Side-chain swaps in a nanobody against a Bacillota peptidase domain

Target, a Peptidase S24/S26A/S26B/S26C domain-containing protein from Bacillota: MTAIENIIDYEEISQEQARTGEFYGLQIKGDSMEPRITEGDVVIVRKQETVENGEIAVILINGDDATVKKFYKTDAGIKLVSTNPTYDPFFFTPDEVNTLPVSVIGKVVELRAKF

Starting nanobody, numbered sequentially along the chain: QVQLVESGGGLVQAGDSLRLACAASGITLILQAMGWFRQAPGKEREYIARISTQSGRTYYADSVKGRYTISRDNAKNTAYLQMNSLKPEDTANYYCAASIPGDAGPKERSWSYWGQGTQVTVSS

Predicted structure:
């Protein structure tokens, strides 16, 4: 599979936001980022290839699959952390990061929750 | 890509035990979790259990807690479902599922890869 499967919708952004960079909206599926981000919420993502440790990023795995996680990069590789405590951290080694690959494709900058 | 193949289904008597296996092949290092769902005729798929591939931590649906055990052989990339004290209402097609780092919750859409299913029939 060669597409980003977890990107369900794009959200339109204002012209003002567009001048500060490239943005896209993602509708969230699943419960791994609860309690703060729930299924059906829309996150606004700034397209960028890096984030600081602890920031919420969109991560592309093997060119096919995208996920939203707290992102940590160290000498030991990448750690992806769910805010839902029923999910354990997931680790990729530096070799795996380079060969799959595993890459950041954006930073989550806004949550547009629906109640 | 990942492929999942279930095995171990069959016909058993109420009270019996049965062990299902799910072998994963392909790019399995990207899998965060493996899990099991079941689907009885005319019903929606029901979440049963999951196991985290790196930590081995397990989670169970209330309907099977205490009777089913999920486990994994990391070297073989195979998950197992041990089903004890089977009841006629456990009759269903049992599906293995696997997820990427992301979601592995009780909804089907949280799971990226699915097997073809293996039938379990429990007669009274």

All structures and changes in binding described here were predicted by computer, and none was measured experimentally.

1. The triple mutant I30M/T53L/G105Y was predicted to be severely damaging relative to the starting nanobody, which remained the incumbent. In the binder, Ile30 of CDR1 had rested against target Ile61 and Leu100, Thr53 of CDR2 had grazed target Phe90, and the backbone of Gly105 in CDR3 had hydrogen-bonded to target Tyr87. The mutant could not be placed reliably on the target. Crowding by longer side chains was plausible, but no single swap could be blamed.

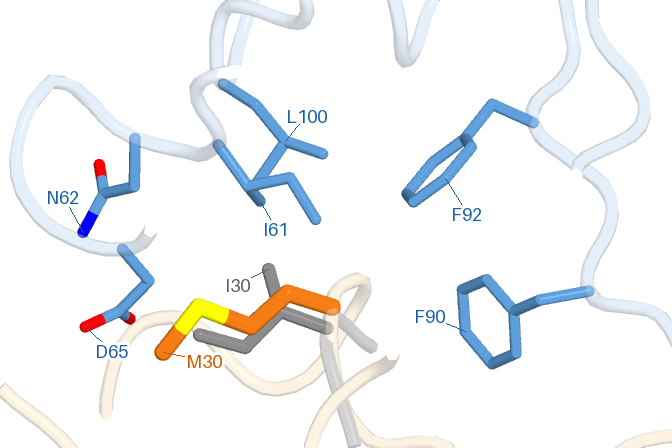
The I30M swap near target Ile61, Phe90, Phe92 and Leu100, with the old side chain gray, the new one orange and target residues blue. In every panel, a dashed line is a polar contact in that particular model; the description keeps to bonds found in a majority of the models.

2. L31I/S52N/P101S was also predicted to be highly damaging. Binder Leu31 and Ser52 had made only glancing contact with target Phe90 and Asp88, respectively. Pro101 in CDR3 did more, nestling against target Ile61 and Phe90 while its backbone hydrogen-bonded to Thr67. Serine lacks both the rigidity and the nonpolar ring of proline, making that swap a natural suspect, although the mutant gave no dependable structure to examine.

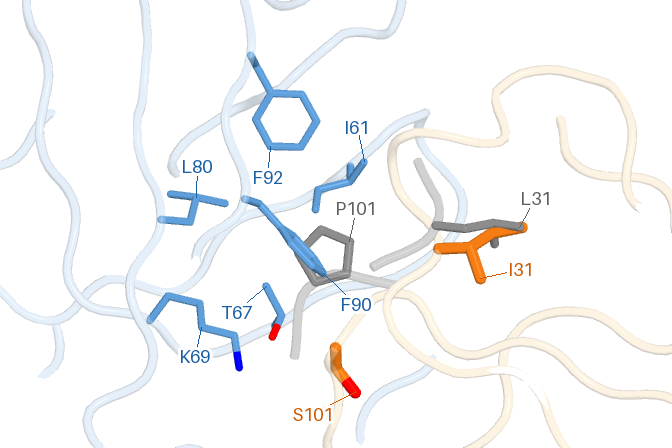
P101S and L31I, with target Ile61, Thr67, Phe90 and Phe92.

3. For S55L/P101S, the prediction was again severely damaging, and the binding mode was unresolved. Leucine could not supply the hydrogen bond that binder Ser55 in CDR2 had made to target Asp88. The recurrence of P101S strengthened the suspicion that the target's hydrophobic patch needed proline, but that swap was never tested alone.

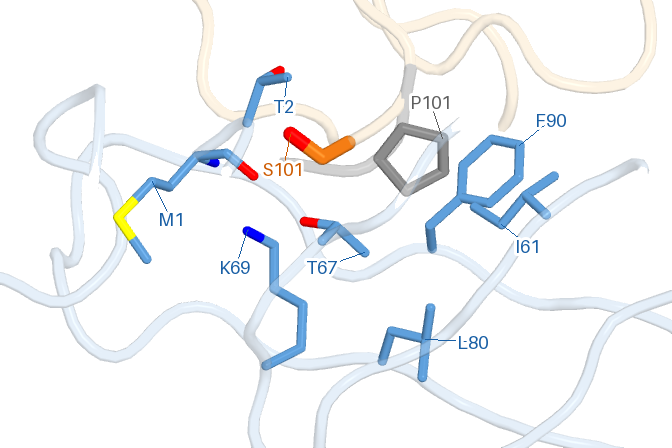
P101S, with target Ile61, Thr67, Leu80 and Phe90.

4. The single swap S52Q was predicted to be advantageous, and this mutant became the incumbent. Serine at this CDR2 position had scarcely reached target Asp88. Glutamine lay against that residue and hydrogen-bonded to the backbone of target Thr86 and Asp88. Its extra length probably brought a polar group within reach of the loop's exposed main chain.

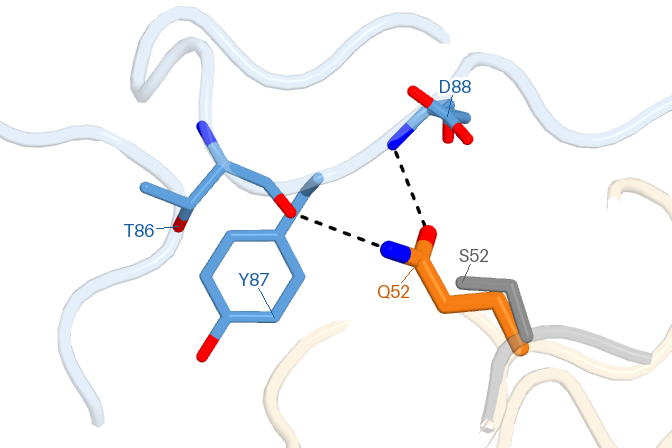
S52Q, with target Thr86, Tyr87 and Asp88.

5. P106N was predicted to be damaging and was not kept. Neither proline nor asparagine at this CDR3 position made lasting contact with the target. Elsewhere, binder Arg50 and Arg57 lost their hydrogen bonds to the backbone of target Thr86 and Pro85, respectively, and binder Ser55 no longer rested against target Asp88. Proline restricts backbone motion, so it may have held CDR3 in a shape that let the neighboring loop sit well.

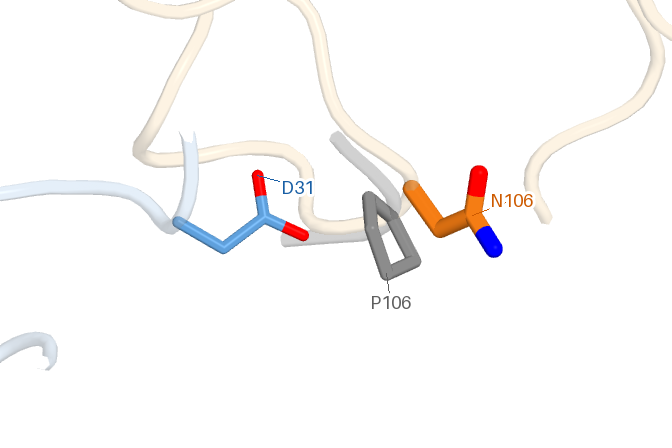
P106N, with target Asp31.

6. I27V, the removal of just one carbon from CDR1, was predicted to be strongly damaging. Binder Ile27 had brushed target Asn62 and Leu100, whereas valine made no persistent contact. Binder Leu29 also came away from target Glu96 and Leu100, while binder Ile30 picked up target Phe90 and Phe92. The loop had apparently resettled, although these exchanges did not by themselves explain so large a penalty.

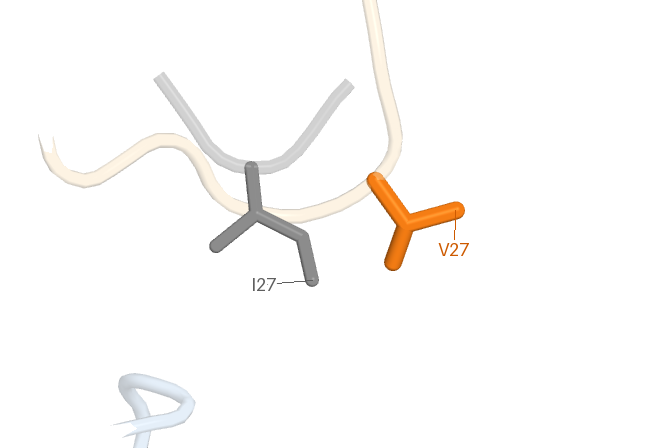
I27V, with the old binder laid onto the new pose and no target residue close enough to be drawn.

7. The combination L31S/Q32N/G102Y was predicted to be very damaging, leaving no trustworthy model of the complex. In the incumbent, binder Gln32 had leaned on target Phe90, Leu31 had skimmed the same ring, and the Gly102 backbone had hydrogen-bonded to target Ser32. Shortening the CDR1 side chains may have weakened the contact with Phe90, or tyrosine may have been too bulky where CDR3 ran close to the target. This mutant could not distinguish between the two.

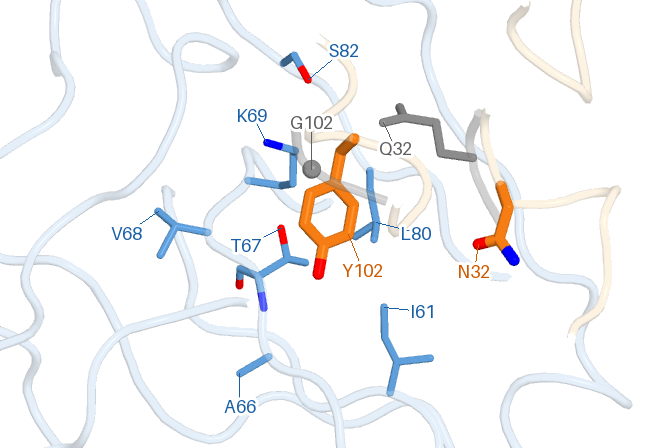
G102Y and Q32N, with the mutant laid onto the earlier design's pose near target Ile61, Thr67, Lys69 and Leu80.

8. A104P was predicted to be severely damaging. Locally it looked harmless, since the proline in CDR3 kept alanine's backbone hydrogen bond to target Tyr87 and added close contact with that residue. However, binder Arg50 lost its bond to the target Thr86 backbone, and binder Arg57 lost both its bond to the Pro85 backbone and its contact with Thr86. The rigid ring may have gained its own contact at the expense of the fit of CDR2.

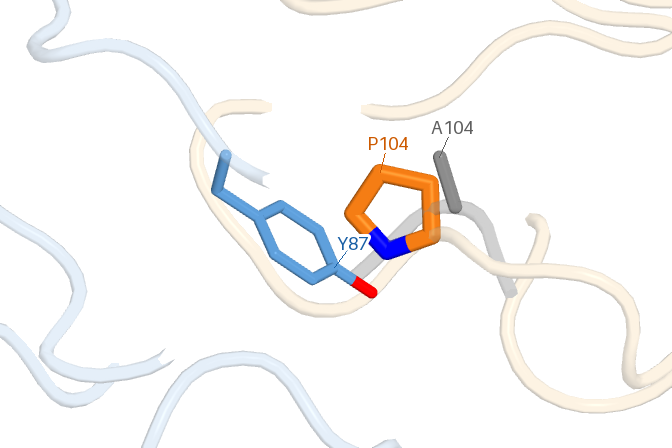
A104P, with target Tyr87.

9. I27L/D103Y/S110W was predicted to be advantageous, and all three swaps passed into the new incumbent. In CDR3, Ser110 had only grazed target Gly30, but tryptophan spread across target Lys29, Gly30, Asp31 and Glu39 and hydrogen-bonded to Glu39. Binder Asp103 had hydrogen-bonded to target Asp31 and Ser32 while holding its negative charge close to that of Asp31. Tyrosine gave up those bonds, removed the repulsion and lay against target Ala3, Lys29 and Gly30. Leu27 made no stable contact, and CDR1 shifted much as it had with valine. Broader coverage and charge relief were both plausible sources of the gain, but their shares could not be separated.

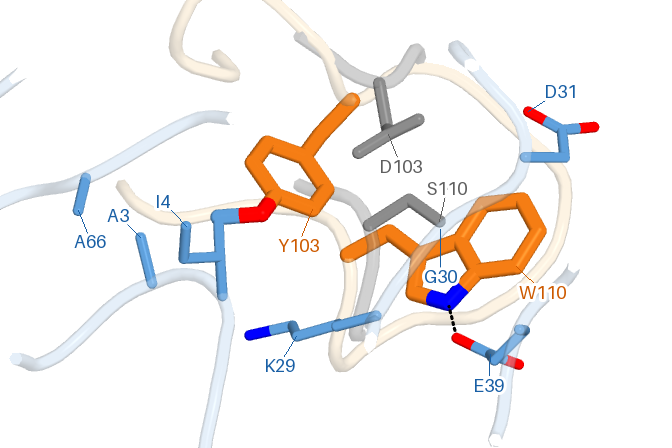
D103Y and S110W, with target Ala3, Lys29, Gly30, Asp31 and Glu39.

10. Y103W was predicted to be heavily damaging, and the mutant had no reliable placement on the target. Binder Tyr103 had fitted against target Ala3, Lys29 and Gly30. A site that accepted aspartate and a single aromatic ring may have lacked room for the wider, fused rings of tryptophan.

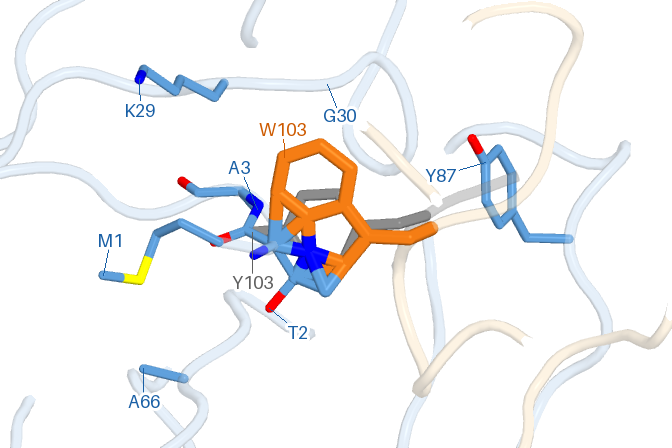
Y103W, with target Ala3, Lys29, Gly30 and Tyr87.

11. With R57K/A104S, the predicted effect was severely damaging. Binder Arg57 in CDR2 had formed a salt bridge with target Asp88, hydrogen-bonded to the backbone of Pro85 and Thr86, and rested on Thr86. Lysine retained the charge but none of these interactions, whereas binder Ser104 preserved alanine's contacts with target Tyr87. The loss of arginine's branched guanidinium group, which can engage several partners at once, was the likelier cause, though it was not isolated.

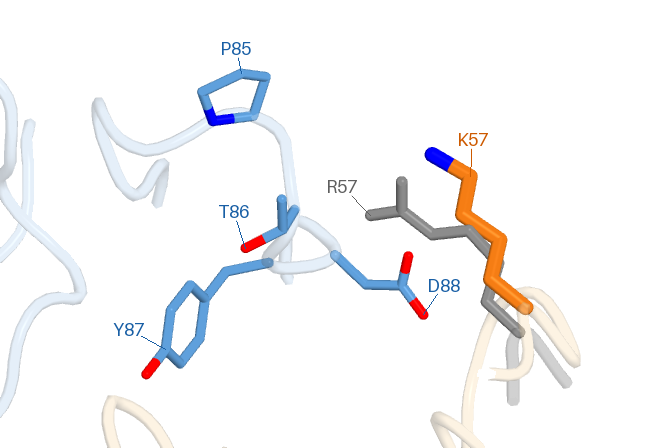
R57K, with target Pro85, Thr86 and Asp88.

12. The double mutant Q52S/Y103N was predicted to be advantageous and took over as the incumbent. Returning to Ser52 surrendered the glutamine's hydrogen bonds to the target. Binder Asn103, however, bonded to the backbone of target Lys29, Asp31 and Ser32 and to the Ser32 side chain, while staying against Gly30. It thus recovered the bonding of the original aspartate without a charge beside Asp31. The binding mode also shifted: binder Leu27 met target Asn62 and Leu100, Leu29 regained target Glu96, and Ile30 left target Phe90 and Phe92. Asparagine offered the clearer chemical explanation, but the gain belonged to the pair of swaps.

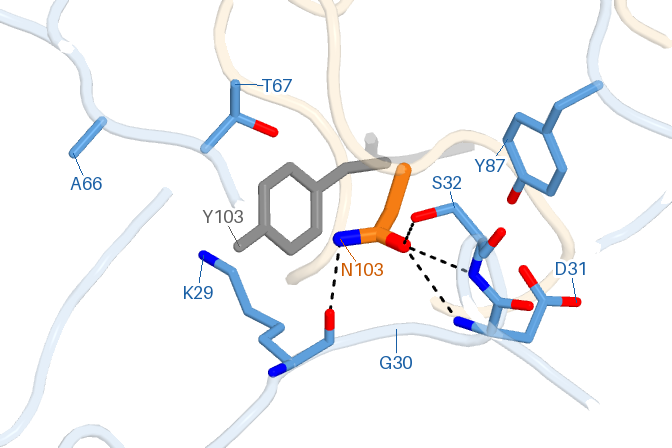
Y103N, with target Lys29, Gly30, Asp31 and Ser32.

13. G105Q was predicted to be profoundly damaging, with no credible arrangement of the complex. Binder Gly105 had made only faint contact with target Tyr87 in the incumbent, so lost contacts explained little. Tyrosine here had also been part of a poorly placed mutant. Together, these results suggested that this stretch of CDR3 needed glycine's small size or its unusual backbone freedom.

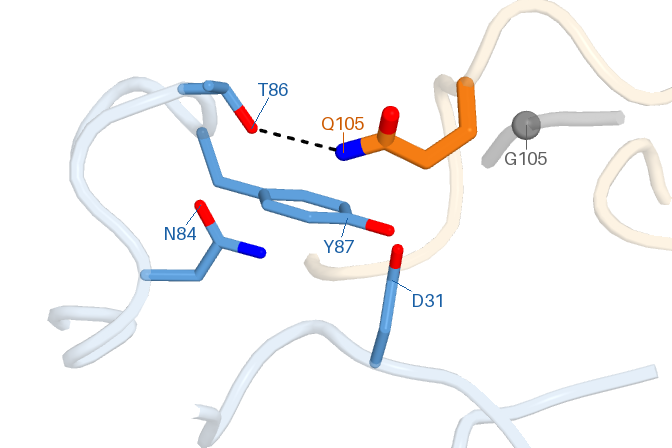
G105Q, with target Asp31, Asn84, Thr86 and Tyr87.

14. R50Y/Y59K/I100V was predicted to be damaging, so the incumbent stood. Binder Arg50 and Tyr59 in CDR2 had both hydrogen-bonded to the target Thr86 backbone. Tyr50 made no lasting contact and Lys59 only a marginal one, while Val100 in CDR3 still met target Asp65. Binder Ser52 and Gln54 gained contacts with target Asp88, but Gln54 lost its bond to the target Phe91 backbone and binder Pro101 parted from target Phe92. A looser hold on Thr86 may have contributed, though the effect could not be assigned to one swap.

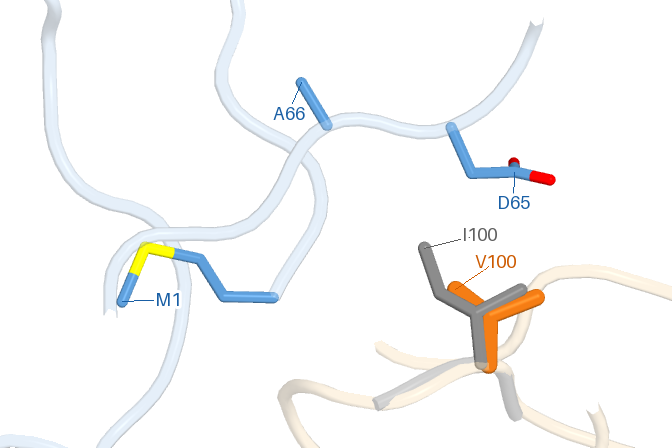
I100V, with target Asp65 and Ala66.

15. On its own, R50H was predicted to be tolerated, with essentially no change, and it was not carried forward. Histidine lost the arginine's hydrogen bond to the target Thr86 backbone, and binder Trp110 slipped from target Lys29. The Arg50 bond therefore seemed dispensable while the rest of CDR2 was intact.

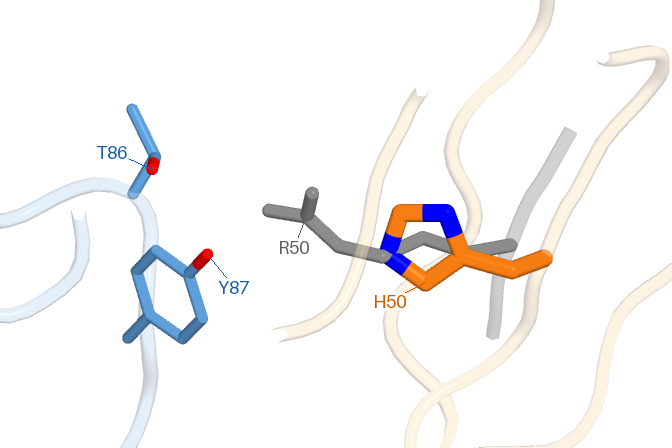
R50H, with target Thr86 and Tyr87.

16. Y59R was likewise predicted to be tolerated, bringing no gain, and the incumbent kept its tyrosine. Binder Arg59 lost the hydrogen bond to the target Thr86 backbone but still lay against that residue. Maintaining this surface contact may have mattered more than the bond itself.

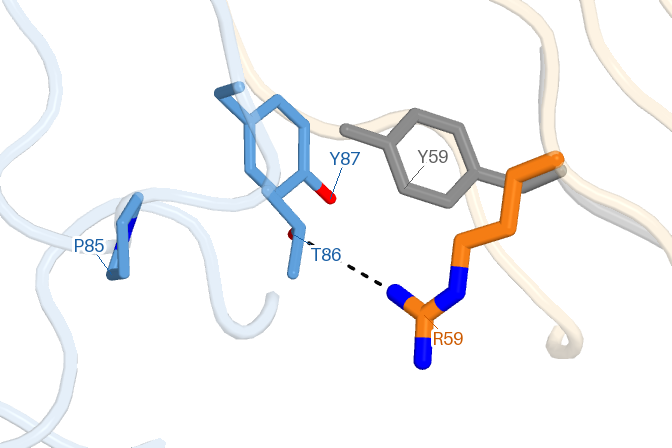
Y59R, with target Pro85, Thr86 and Tyr87.

17. G102D was predicted to be advantageous and was adopted. Aspartate preserved the CDR3 backbone hydrogen bonds that glycine had made to target Ser32 and Lys69, and it added a hydrogen bond and close contact with target Thr67. A short polar side chain apparently used space that glycine left empty, whereas tyrosine in the seventh mutant may have overfilled it. The positive charge of Lys69 might also have suited an acid, although no salt bridge was modelled.

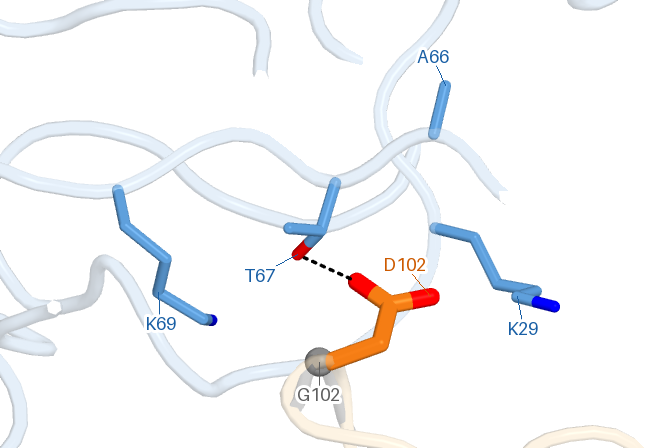
G102D, with target Lys29, Thr67 and Lys69.

The best design overall carried I27L/G102D/D103N/S110W, with position 52 back at serine. It was predicted to bind far better than the starting nanobody, and its interface was modelled with confidence.

Final sequence: QVQLVESGGGLVQAGDSLRLACAASGLTLILQAMGWFRQAPGKEREYIARISTQSGRTYYADSVKGRYTISRDNAKNTAYLQMNSLKPEDTANYYCAASIPDNAGPKERWWSYWGQGTQVTVSS

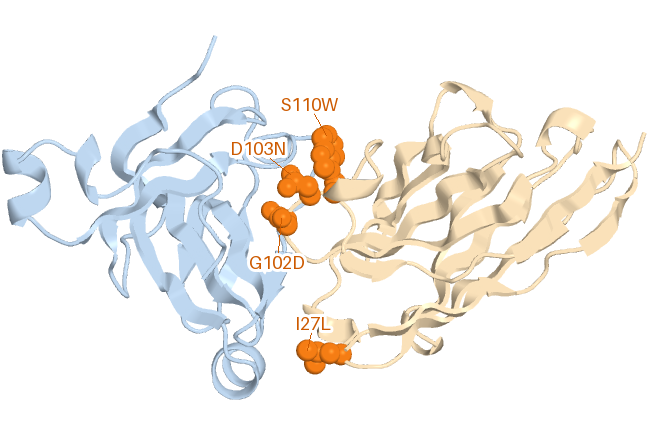
The whole final complex, with the target pale blue, the binder pale orange and the side chains that differ from the start as orange spheres.

Against this target, the predictions favored a CDR3 with short polar side chains at its center: aspartate at binder position 102 to engage target Thr67, and neutral asparagine at 103 to bond with the Lys29–Ser32 loop. Beside these, the best design used Trp110 to cover that loop and reach target Glu39, which also formed a salt bridge with binder Arg109. The target's hydrophobic surface of Ile61, Phe90, Phe92 and Leu100 was met by binder Pro101 and the aliphatic Leu27, Leu29 and Ile30. Its Pro85–Asp88 loop favored hydrogen-bond donors in CDR2, particularly Arg57, supported by Ser55, while positions 50 and 59 each allowed some variation.

The predictions argued against shortening position 27 to valine, placing tryptophan at 103 or proline at 104, and replacing Gly105 or Pro106, even though these last two had little or no contact with the target. On weaker evidence from combined swaps, they also discouraged serine at 101, lysine at 57, a bulky ring at 102 and a negative charge at 103 beside target Asp31.